Antibody Fv Mutations at the Surface of YdaF: A Worked Example

The target is the bacterial ribosomal N-acetyltransferase YdaF, in full or as one domain: MPVPVLETPQLCLYPLVPEDAPAVQALFPQWGIVRFLSDVVPWPYPADGAQRFICDVVQPDVAAGRGWYWSIRHKRQPADLIGVISLHDREDENRGFWIAPPWQRQGLATQACACVTAFWFEVLQKPRLRVYKAIDNVASVKISEHSGMRQIGMTDKRYVSGVLPTQVWEITREEWMQLH

The starting binder is an antibody Fv, heavy chain then light chain, each numbered sequentially from its own first residue: VH: QVQLQQSDAELVKPGASVKISCKASGYQFSIKLMHWVKQKPEQGLEWIGYILPYNGNTKYNEKFKGKATLTADKSSSTAYMQLNSLTSEDSAVYFCKMHRPHYWGQGTTLTVSS VL: DIVMTQSQKFMSTSLGNRVSVTCKASQNIKKGLAWFQQKPGQSPKTLIYSASKRHSGVPDRFTGSGSGTDFTLTINNVQSEDLAEYFCQQKLNDQLTFGGGTKLEIK

Computed backbone of the complex, before any changes:
């Protein structure tokens, strides 16, 4: 099944495609974006990093039906990619996102997360969603709290910025469907 | 704005079949569950089932298995419910309803009369 | 199956009064409850979702409260257009179940 276009009140989420690589390459290699991302992100970021990510990670995941990736775009400027949000069919770390710094702290991440979480539970009918959030990533922790997720544990995780104490948050499909 | 427009009232004979439509607009039809609900006077509201147009998956109230068949056409953003082997017990108003947000169609009155 | 019970089938009141419609779930549904208004010959209209959140365009004299198994729809300053039947609904596991309804009348 193809990755669909999704919409929120302020955003369009378009399937992430190779033509997006220049925009990702221009925005993603910023400390304010990468410092709370997994250490699988190479740092310093390679000049072809976005192209390799889309072609070698995104496209195979989509083709195999184990990943879904969107460019985030504001409806006032839909030609401009401002971030990426993704879903991953695996045991843990089922949702990830980043938004370019000028667009942060405007409630856009909350809208995007709610939108793809609805897709995860209603369309993909997955049984649960788990996310890992560094304690110091206060904005991301608040998104989990606001969405009705439960903290189920703590762990250490390696980020681009180092090993950080990390909360594990979960919501089940039954919990989500009752609240939405 | 979200709108669910149902087909017109039907008068049919016992033993016949009928197909009720629900045309959706104002949202992305393919990714939202569409429910069907039966209402008889003084008997309240009774869930029939849902369809997810994205992949055609359905779920039915056990009471309506074999009675109702739910389908969807993504290209026309239209959900359908077929009711078979009609009896007077099937005379009711039938609604389509989005799972979320909570929007209702205007209802389709079915009268089964000999 | 989850049974939704509205113990009062009929309620009578006067214009301007406050009324409360109750709904009980047979098991814990947290805040997964919606309230609908239905006037004769019309489709249901959504008033409240997630137990207490007002649907778009619904006057603030309608409020919802409760969680778990006990839920209340409160109508303050009852108006003539509020004469209707009121239903609660839950949607565990994508199945819908409805309360039996409460008809609000004016004396």
């Amino acid at each position: 099944m193809p990755v669909p276009v999704l919409e929120t009140p302020q955003l369009c989420l378009y399937p992430l495609v190779p033509e997006d690589a220049p925009a990702v390459q221009a925005l993603f290699p910023q400390w304010g974006i990468v410092r709370f991302l997994s250490d699988v992100v190479p740092w310093p970021y390679p000049a072809d990093g976005a192209q390799r990510f889309i072609c070698d990670v995104v496209q195979p995941d989509v083709a195999a039906g184990r990943g879904w990736y969107w460019s985030i775009r504001h409806k006032r400027q839909p030609a401009d990619l401002i971030g990426v949000i993704s879903l991953h069919d695996r045991e843990d770390e089922n949702r990830g996102f980043w938004i370019a710094p000028p667009w942060q702290r405007q409630g856009l991440a909350t809208q995007a997360c709610a939108c793809v979480t609805a897709f995860w539970f209603e369309v993909l009918q997955k049984p649960r969603l788990r996310v890992y959030k560094a304690i110091d990533n206060v904005a991301s922790v608040k998104i989990s709290e606001h969405s009705g997720m439960r903290q189920i544990g703590m762990t250490d995780k390696r980020y681009v910025s180092g090993v950080l104490p990390t909360q594990v948050w979960e919501i089940t499909r039954e919990e989500w469907m009752q609240l939405h | 704005q979200v709108q669910l427009q149902q087909s017109d009232a039907e008068l049919v004979k016992p033993g016949a079949s009928v197909k009720i439509s629900c045309k959706a607009s104002g949202y992305q039809f393919s990714i939202k569950l569409m429910h069907w609900v039966k209402q008889k006077p003084e008997q309240g509201l009774e869930w029939i089932g849902y369809i997810l147009p994205y992949n055609g998956n359905t779920k039915y109230n056990e009471k309506f298995k074999g009675k109702a068949t739910l389908t969807a056409d993504k290209s026309s953003s239209t959900a359908y419910m077929q009711l078979n082997s009609l009896t007077s017990e099937d005379s009711a108003v039938y609604f389509c309803k989005m799972h979320r947000p909570h929007y209702w169609g205007q209802g389709t009155t079915l009268t089964v009369s000999s | 199956d989850i049974v939704m019970t509205q113990s009062q089938k009929f309620m009578s009141t006067s214009l301007g009064n406050r009324v409360s419609v109750t709904c009980k779930a047979s098991q814990n549904i947290k805040k997964g409850l919606a309230w609908f208004q239905q006037k004769p010959g019309q489709s249901p209209k959504t008033l409240i979702y997630s137990a207490s959140k007002r649907h778009s365009g619904v006057p603030d004299r309608f409020t919802g409260s409760g969680s778990g198994t006990d839920f209340t729809l409160t109508i303050n300053n009852v108006q003539s257009e509020d004469l209707a039947e009121y239903f609660c609904q839950q949607k565990l596991n994508d199945q819908l179940t409805f309360g039996g309804g409460t008809k609000l009348e004016i004396k």

Both the structures and the binding effects described here were computed from models, and none has been tested in the laboratory.

1. The first variant carried heavy K32Y, in CDR-H1. K32 lay at the edge of the interface, with only a slight contact to the target's E122. The effect of heavy K32Y on binding was predicted to be negative, and by a large margin, so the starting design remained the incumbent. The model found no reliable placement for Y32. A likely reason is charge: lysine is positive and suits an acidic neighbor such as E122, whereas tyrosine is neutral and bulkier.

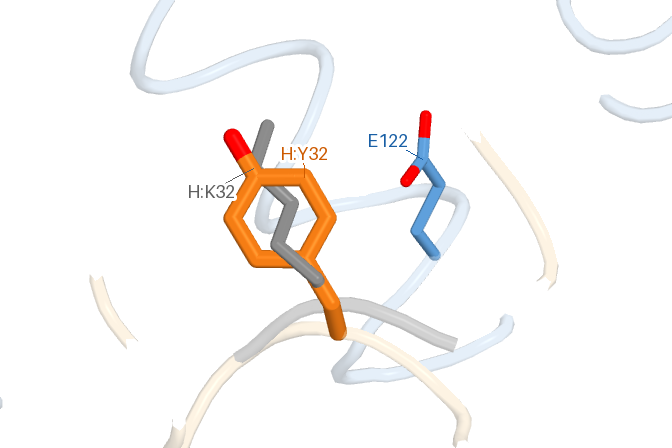
Heavy K32Y beside the target's E122, with the old side chain in gray, the new one in orange and the target in blue. Each close-up shows one of several predicted models, with close polar atoms joined by dashes; the description keeps to bonds found in a majority of the models.

2. The next variant joined two light-chain mutations, G32L in CDR-L1 and N93P in CDR-L3. G32 just reached the target's Q178, and N93 just reached its E174. My guess is that light G32L + N93P weakens binding, since the predicted drop was large. The incumbent stood. Neither new residue could be placed with confidence. Leucine adds bulk where glycine had none, and proline stiffens a loop, so either change could have disturbed the fit; the pair does not show which one did.

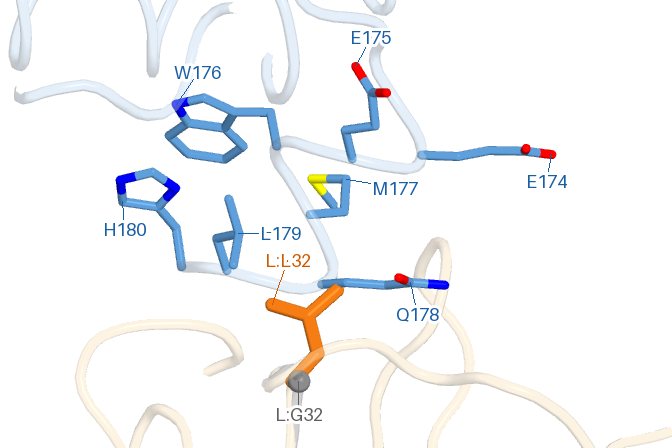
Light G32L, laid onto the incumbent's pose, near the target's E174, E175, Q178 and H180.

3. Heavy Q28T changed another CDR-H1 residue. The side chain of Q28 hydrogen-bonded to the backbone of the target's V5. Now, when it came to heavy Q28T, binding to the target was predicted to get worse, a plain loss, and the mutation was dropped. No dependable position emerged for T28. Threonine is polar too, but shorter, so it probably could not replace glutamine's reach to the V5 backbone.

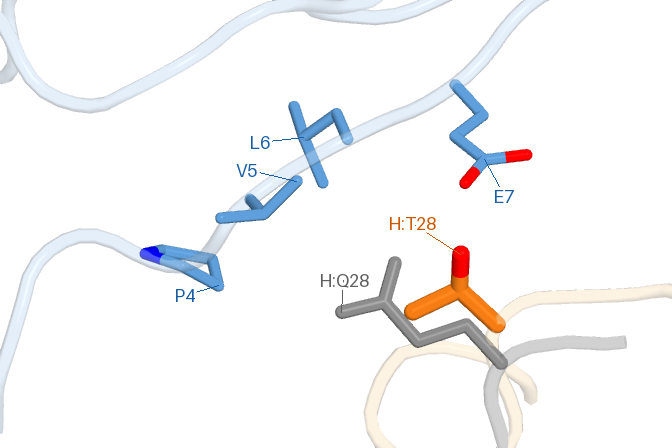
Heavy Q28T near the target's P4, V5, L6 and E7.

4. Heavy H99R lay in CDR-H3, where H99 rested against the target's M177. Scored heavy H99R. Predicted verdict: a plain gain. This variant became the incumbent. R99 kept the M177 contact and added side-chain hydrogen bonds to the backbones of M177 and H180. Elsewhere, heavy K32 now formed a salt bridge with E122, heavy Q28 a hydrogen bond to the backbone of E7, and the backbone of light K31 a hydrogen bond to Q178. Arginine is longer than histidine and richer in hydrogen-bonding groups, which probably helped it hold the exposed backbone.

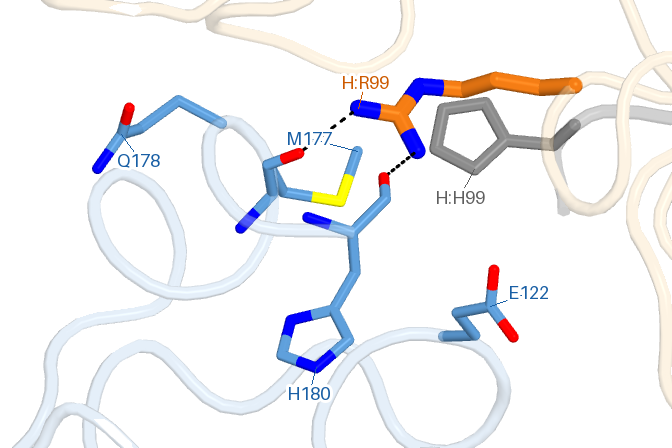
Heavy H99R near the target's E122, M177, Q178 and H180.

5. This variant paired heavy I31F, in CDR-H1, with light K91Y, in CDR-L3. I31 sat against the target's P4 and V123, while the side chain of K91 hydrogen-bonded to the backbone of H180. The heavy I31F + light K91Y variant was scored against the incumbent, and its predicted binding was judged roughly equivalent. It was not carried forward. F31 spread over P4, L6, F119 and V123, and Y91 hydrogen-bonded to the backbone of Q178 while touching Q178 and H180. Against that, heavy K32 lost its salt bridge with E122, though heavy R99 gained one, and heavy Y54 and N55 gave up contacts with F119 and M1. The gains and losses may simply have balanced.

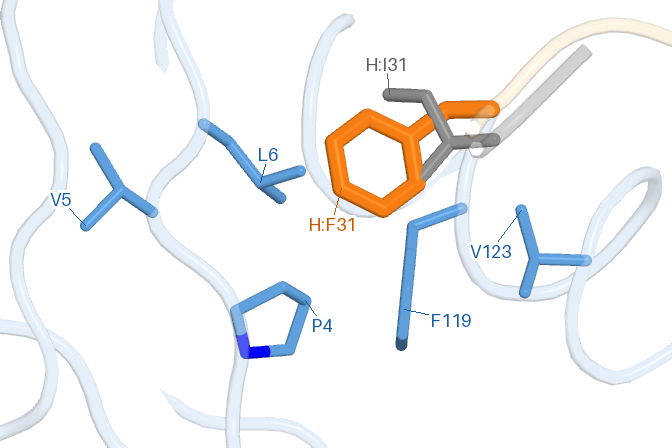
Heavy I31F near the target's P4, L6, F119 and V123.

6. Position 31 changed again, this time as heavy I31P with light D94S. I31 still covered P4 and V123, and light D94, in CDR-L3, formed a salt bridge with the target's R173. Heavy I31P + light D94S binding outlook: likely negative, with a large predicted loss. The incumbent was kept. Neither replacement settled into a trustworthy position. Serine cannot supply the negative charge that aspartate offered to R173, and proline may have strained the CDR-H1 loop, but the two effects cannot be separated here.

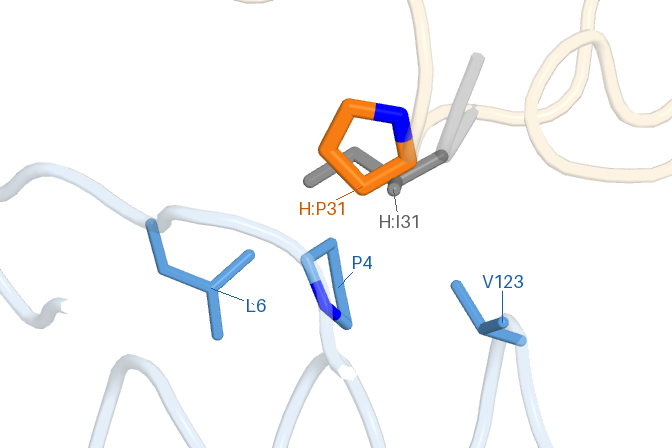
Heavy I31P near the target's P4, L6 and V123.

7. Heavy L52S replaced a CDR-H2 leucine that lay against the target's V123. The effect of heavy L52S on binding was predicted to be positive, a plain improvement, and the variant became the incumbent. S52 itself made no lasting contact. Heavy I31 also left V123, and heavy Q28 lost its bond to the E7 backbone. In return, heavy R99 formed a salt bridge with E122, light D94 hydrogen-bonded to Q125, and light L92 reached E174. The smaller side chain perhaps gave its neighbors room to settle into polar contacts.

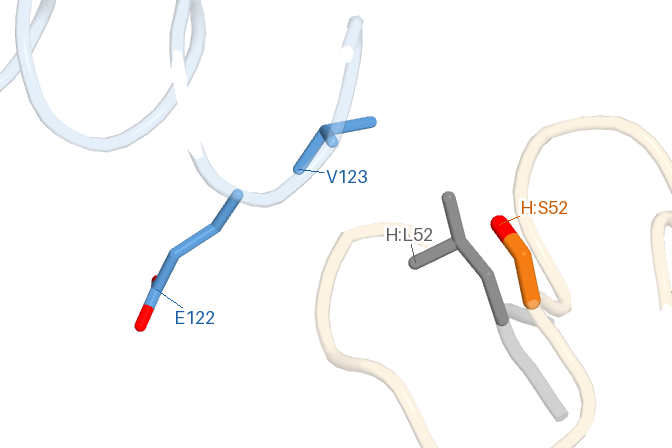
Heavy L52S near the target's E122 and V123.

8. Light K30T lay in CDR-L1, where K30 rested against the target's Q178. My guess is that light K30T weakens binding, as the model predicted a plain loss. The incumbent stayed. T30 did gain a hydrogen bond to Q178, so the loss was not for want of a contact. Lysine's positive charge probably suited the nearby acidic E175, and threonine has no charge to offer.

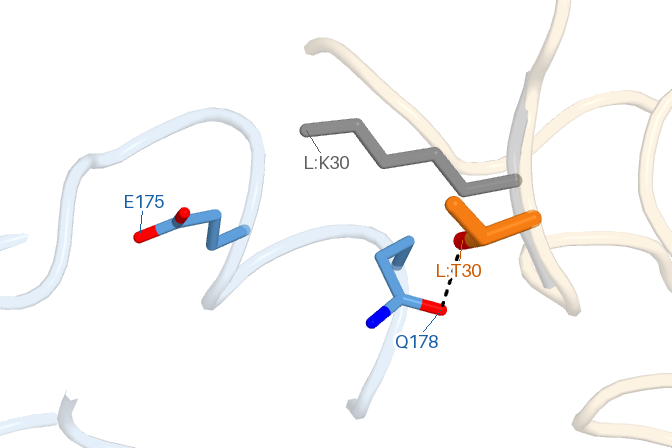
Light K30T near the target's E175 and Q178.

9. Two CDR-H2 tyrosines changed together, as heavy Y50W + Y54H. Y50 hydrogen-bonded to the target's Q125. Y54 covered M1, F119 and V123, and its side chain hydrogen-bonded to the backbone of P2. Now, when it came to heavy Y50W + Y54H, binding was predicted to get much worse, and the pair was discarded. Neither new side chain had a reliable placement. Both mutations removed a tyrosine that had combined an aromatic ring with a hydrogen bond, though the pair alone cannot divide the blame.

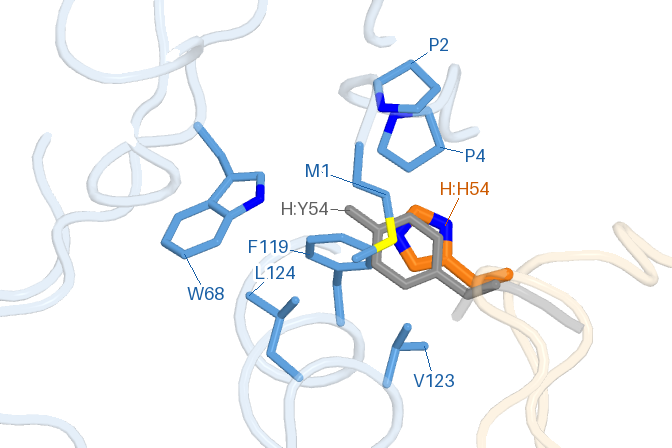
Heavy Y54H near the target's M1, P2, P4, F119 and V123.

10. Heavy L33P, in CDR-H1, was joined with light L92S, in CDR-L3. L33 only grazed the target's E122 and Q125, while L92 lay against E174 and Q178. Scored heavy L33P + light L92S. Predicted verdict: a plain gain. This variant became the incumbent. P33 now rested on E122, and S92 touched Q178 and hydrogen-bonded to it. Three other polar contacts disappeared: heavy R99 with E122, the backbone of light K31 with Q178, and light D94 with Q125. The contact list therefore does not clearly explain the gain, though serine is a better match than leucine for a polar glutamine.

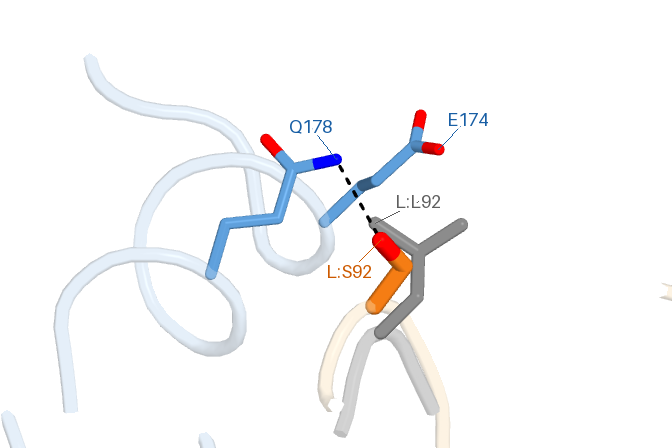
Light L92S near the target's E174 and Q178.

11. Heavy I31F returned, now alone and in the newer background, where I31 touched only the target's P4. The heavy I31F variant was scored against the incumbent, and its predicted binding was judged far worse. The mutation was rejected. F31 touched P4 and L6, while heavy Y54 lost its contact with P4. Phenylalanine's extra bulk may have crowded Y54, but the contacts do not account for so large a loss, nor for the near-neutral result when I31F came with light K91Y in an earlier background.

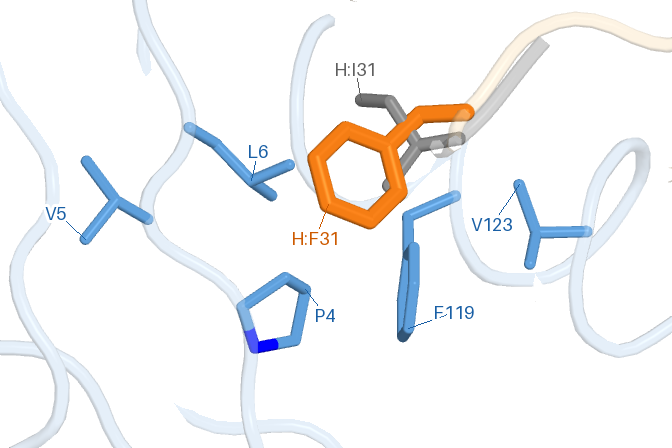
Heavy I31F in the newer background, near the target's P4, L6, F119 and V123.

12. Heavy N55W lay in CDR-H2, where N55 touched the target's M1. Heavy N55W binding outlook: likely neutral, with no clear predicted change, so the incumbent stood. W55 touched M1 and L124 and hydrogen-bonded to the backbones of V123 and L124. Heavy Y54 gained contact with P2 and a hydrogen bond to W68 but lost P4, and heavy P33 left E122. The large aromatic ring found more to touch, yet this probably only offset what was lost around it.

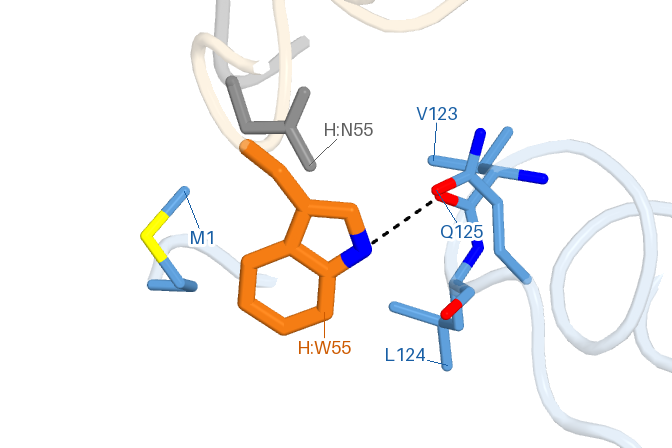
Heavy N55W near the target's M1, V123, L124 and Q125.

13. Heavy Y54H was now tried by itself. Y54 covered the target's M1, P4, F119 and V123 and hydrogen-bonded to the P2 backbone. The effect of heavy Y54H on binding was predicted to be negative, a plain loss, and the incumbent remained. H54 kept only M1 and V123. Histidine's smaller, more polar ring probably covers this largely nonpolar patch less well.

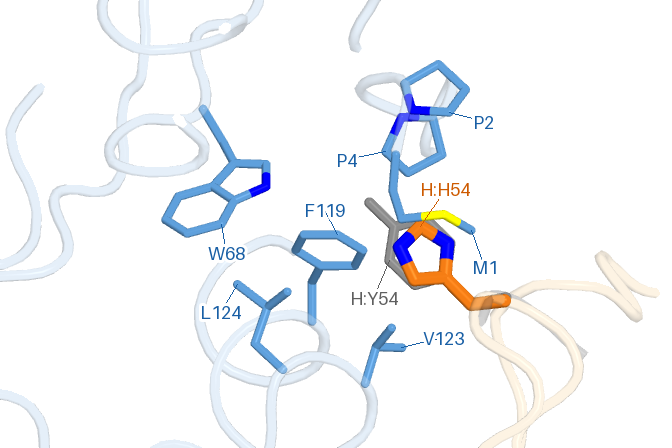
Heavy Y54H alone, near the target's M1, P2, P4, F119 and V123.

14. Light N28S lay in CDR-L1, where N28 made only a marginal approach to the target's Q178. My guess is that light N28S leaves binding unchanged, as the predicted difference was negligible. The incumbent was retained. S28 had no stable contact with the target, and exchanging one small polar residue for another at the rim probably cost little.

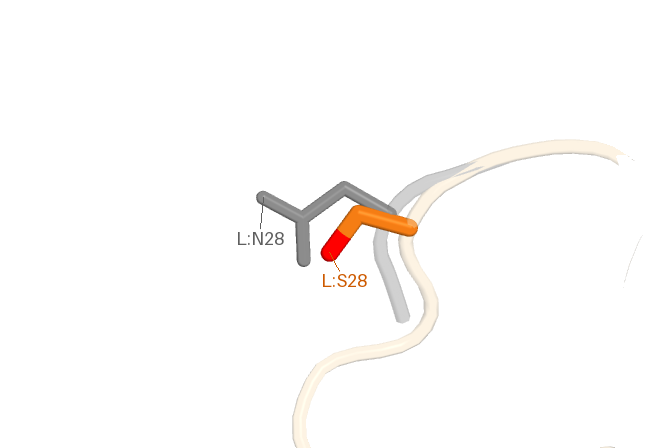
Light N28S, with no target residue close enough to be drawn.

15. Heavy R100G, in CDR-H3, was combined with light S92N, in CDR-L3. R100 formed a salt bridge with the target's E122 and lay against W176 and H180; S92 touched Q178 and hydrogen-bonded to it. Now, when it came to heavy R100G + light S92N, binding was predicted to get worse, a plain loss, and the incumbent held. G100 only skimmed E122. N92 hydrogen-bonded to both E174 and Q178, and heavy Q28 gained contact with E7. The likeliest cause is the loss of arginine's charge and length, though the pair leaves N92's share unknown.

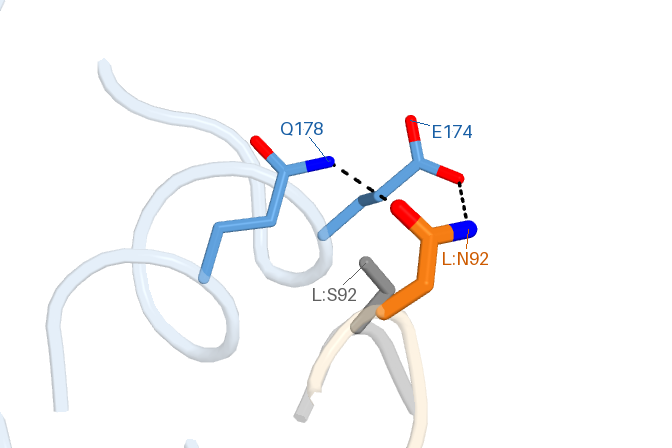
Light S92N near the target's E174 and Q178.

16. Heavy P33S revisited CDR-H1, where P33 rested on the target's E122. Scored heavy P33S. Predicted verdict: neutral, with no clear change, so the incumbent was kept. S33 had no lasting contact with the target. The proline's touch on E122 therefore seems to have been worth little.

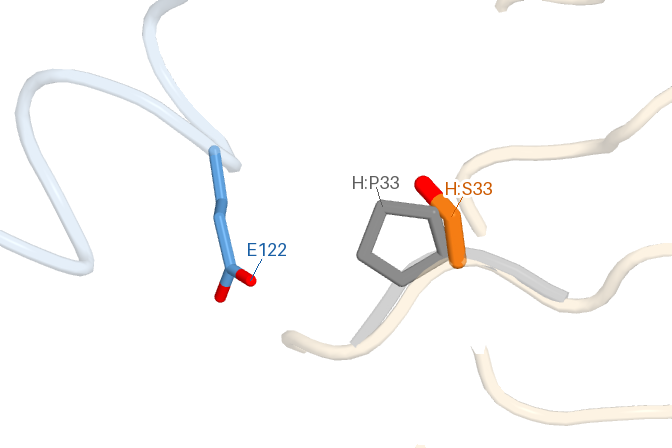
Heavy P33S near the target's E122.

The overall best was thus the incumbent from the tenth variant, with heavy H99R, L52S and L33P and light L92S. It was predicted to bind far better than the starting design: VH: QVQLQQSDAELVKPGASVKISCKASGYQFSIKPMHWVKQKPEQGLEWIGYISPYNGNTKYNEKFKGKATLTADKSSSTAYMQLNSLTSEDSAVYFCKMRRPHYWGQGTTLTVSS VL: DIVMTQSQKFMSTSLGNRVSVTCKASQNIKKGLAWFQQKPGQSPKTLIYSASKRHSGVPDRFTGSGSGTDFTLTINNVQSEDLAEYFCQQKSNDQLTFGGGTKLEIK

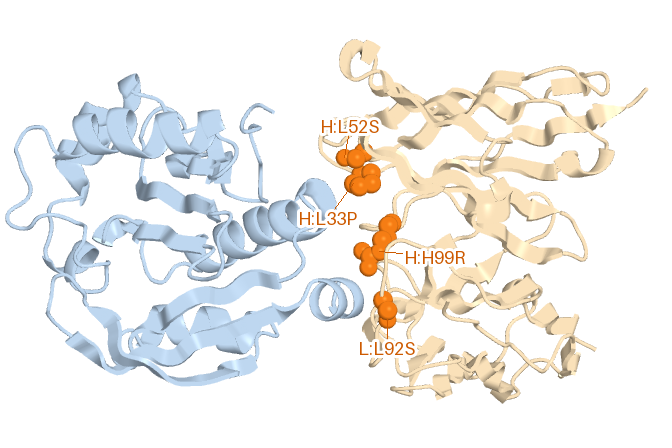
The whole final complex, with the target in pale blue, the binder in pale orange and the side chains that differ from the start as orange spheres.

What this target wants from a binder, as far as the predictions go, is positive charge around its acidic residues. They favor lysine at heavy 32 and arginine at heavy 100, both facing E122, and lysine at light 30, near E175 and Q178. The evidence at heavy 100 comes from a paired variant. At heavy 99, arginine was favored over histidine, probably for its hold on the backbones of M177 and H180. Light D94 offers the opposite charge to R173, and keeping it looks prudent, although it was tested only alongside another mutation.

The nonpolar patch of M1, P4, F119 and V123 favors tyrosine at heavy 54, which also reaches the P2 backbone. Heavy 28 favors glutamine, long enough to reach the backbone of V5. Heavy Y50, bonded to Q125, is best left alone, though it too was changed only in a pair.

Small or modest side chains are favored elsewhere: serine over leucine at heavy 52 and, with less certainty, at light 92. Isoleucine is the safer choice at heavy 31, where phenylalanine ranged from neutral to strongly unfavorable and proline failed in a pair. Bulk at light 32 and proline at light 93 are also best avoided, with the same caution about pairs. Heavy 55, heavy 33 and light 28 appear tolerant of the changes tried. Finally, heavy N55W and light K30T show that a new contact need not bring a predicted gain: what it replaces matters as much.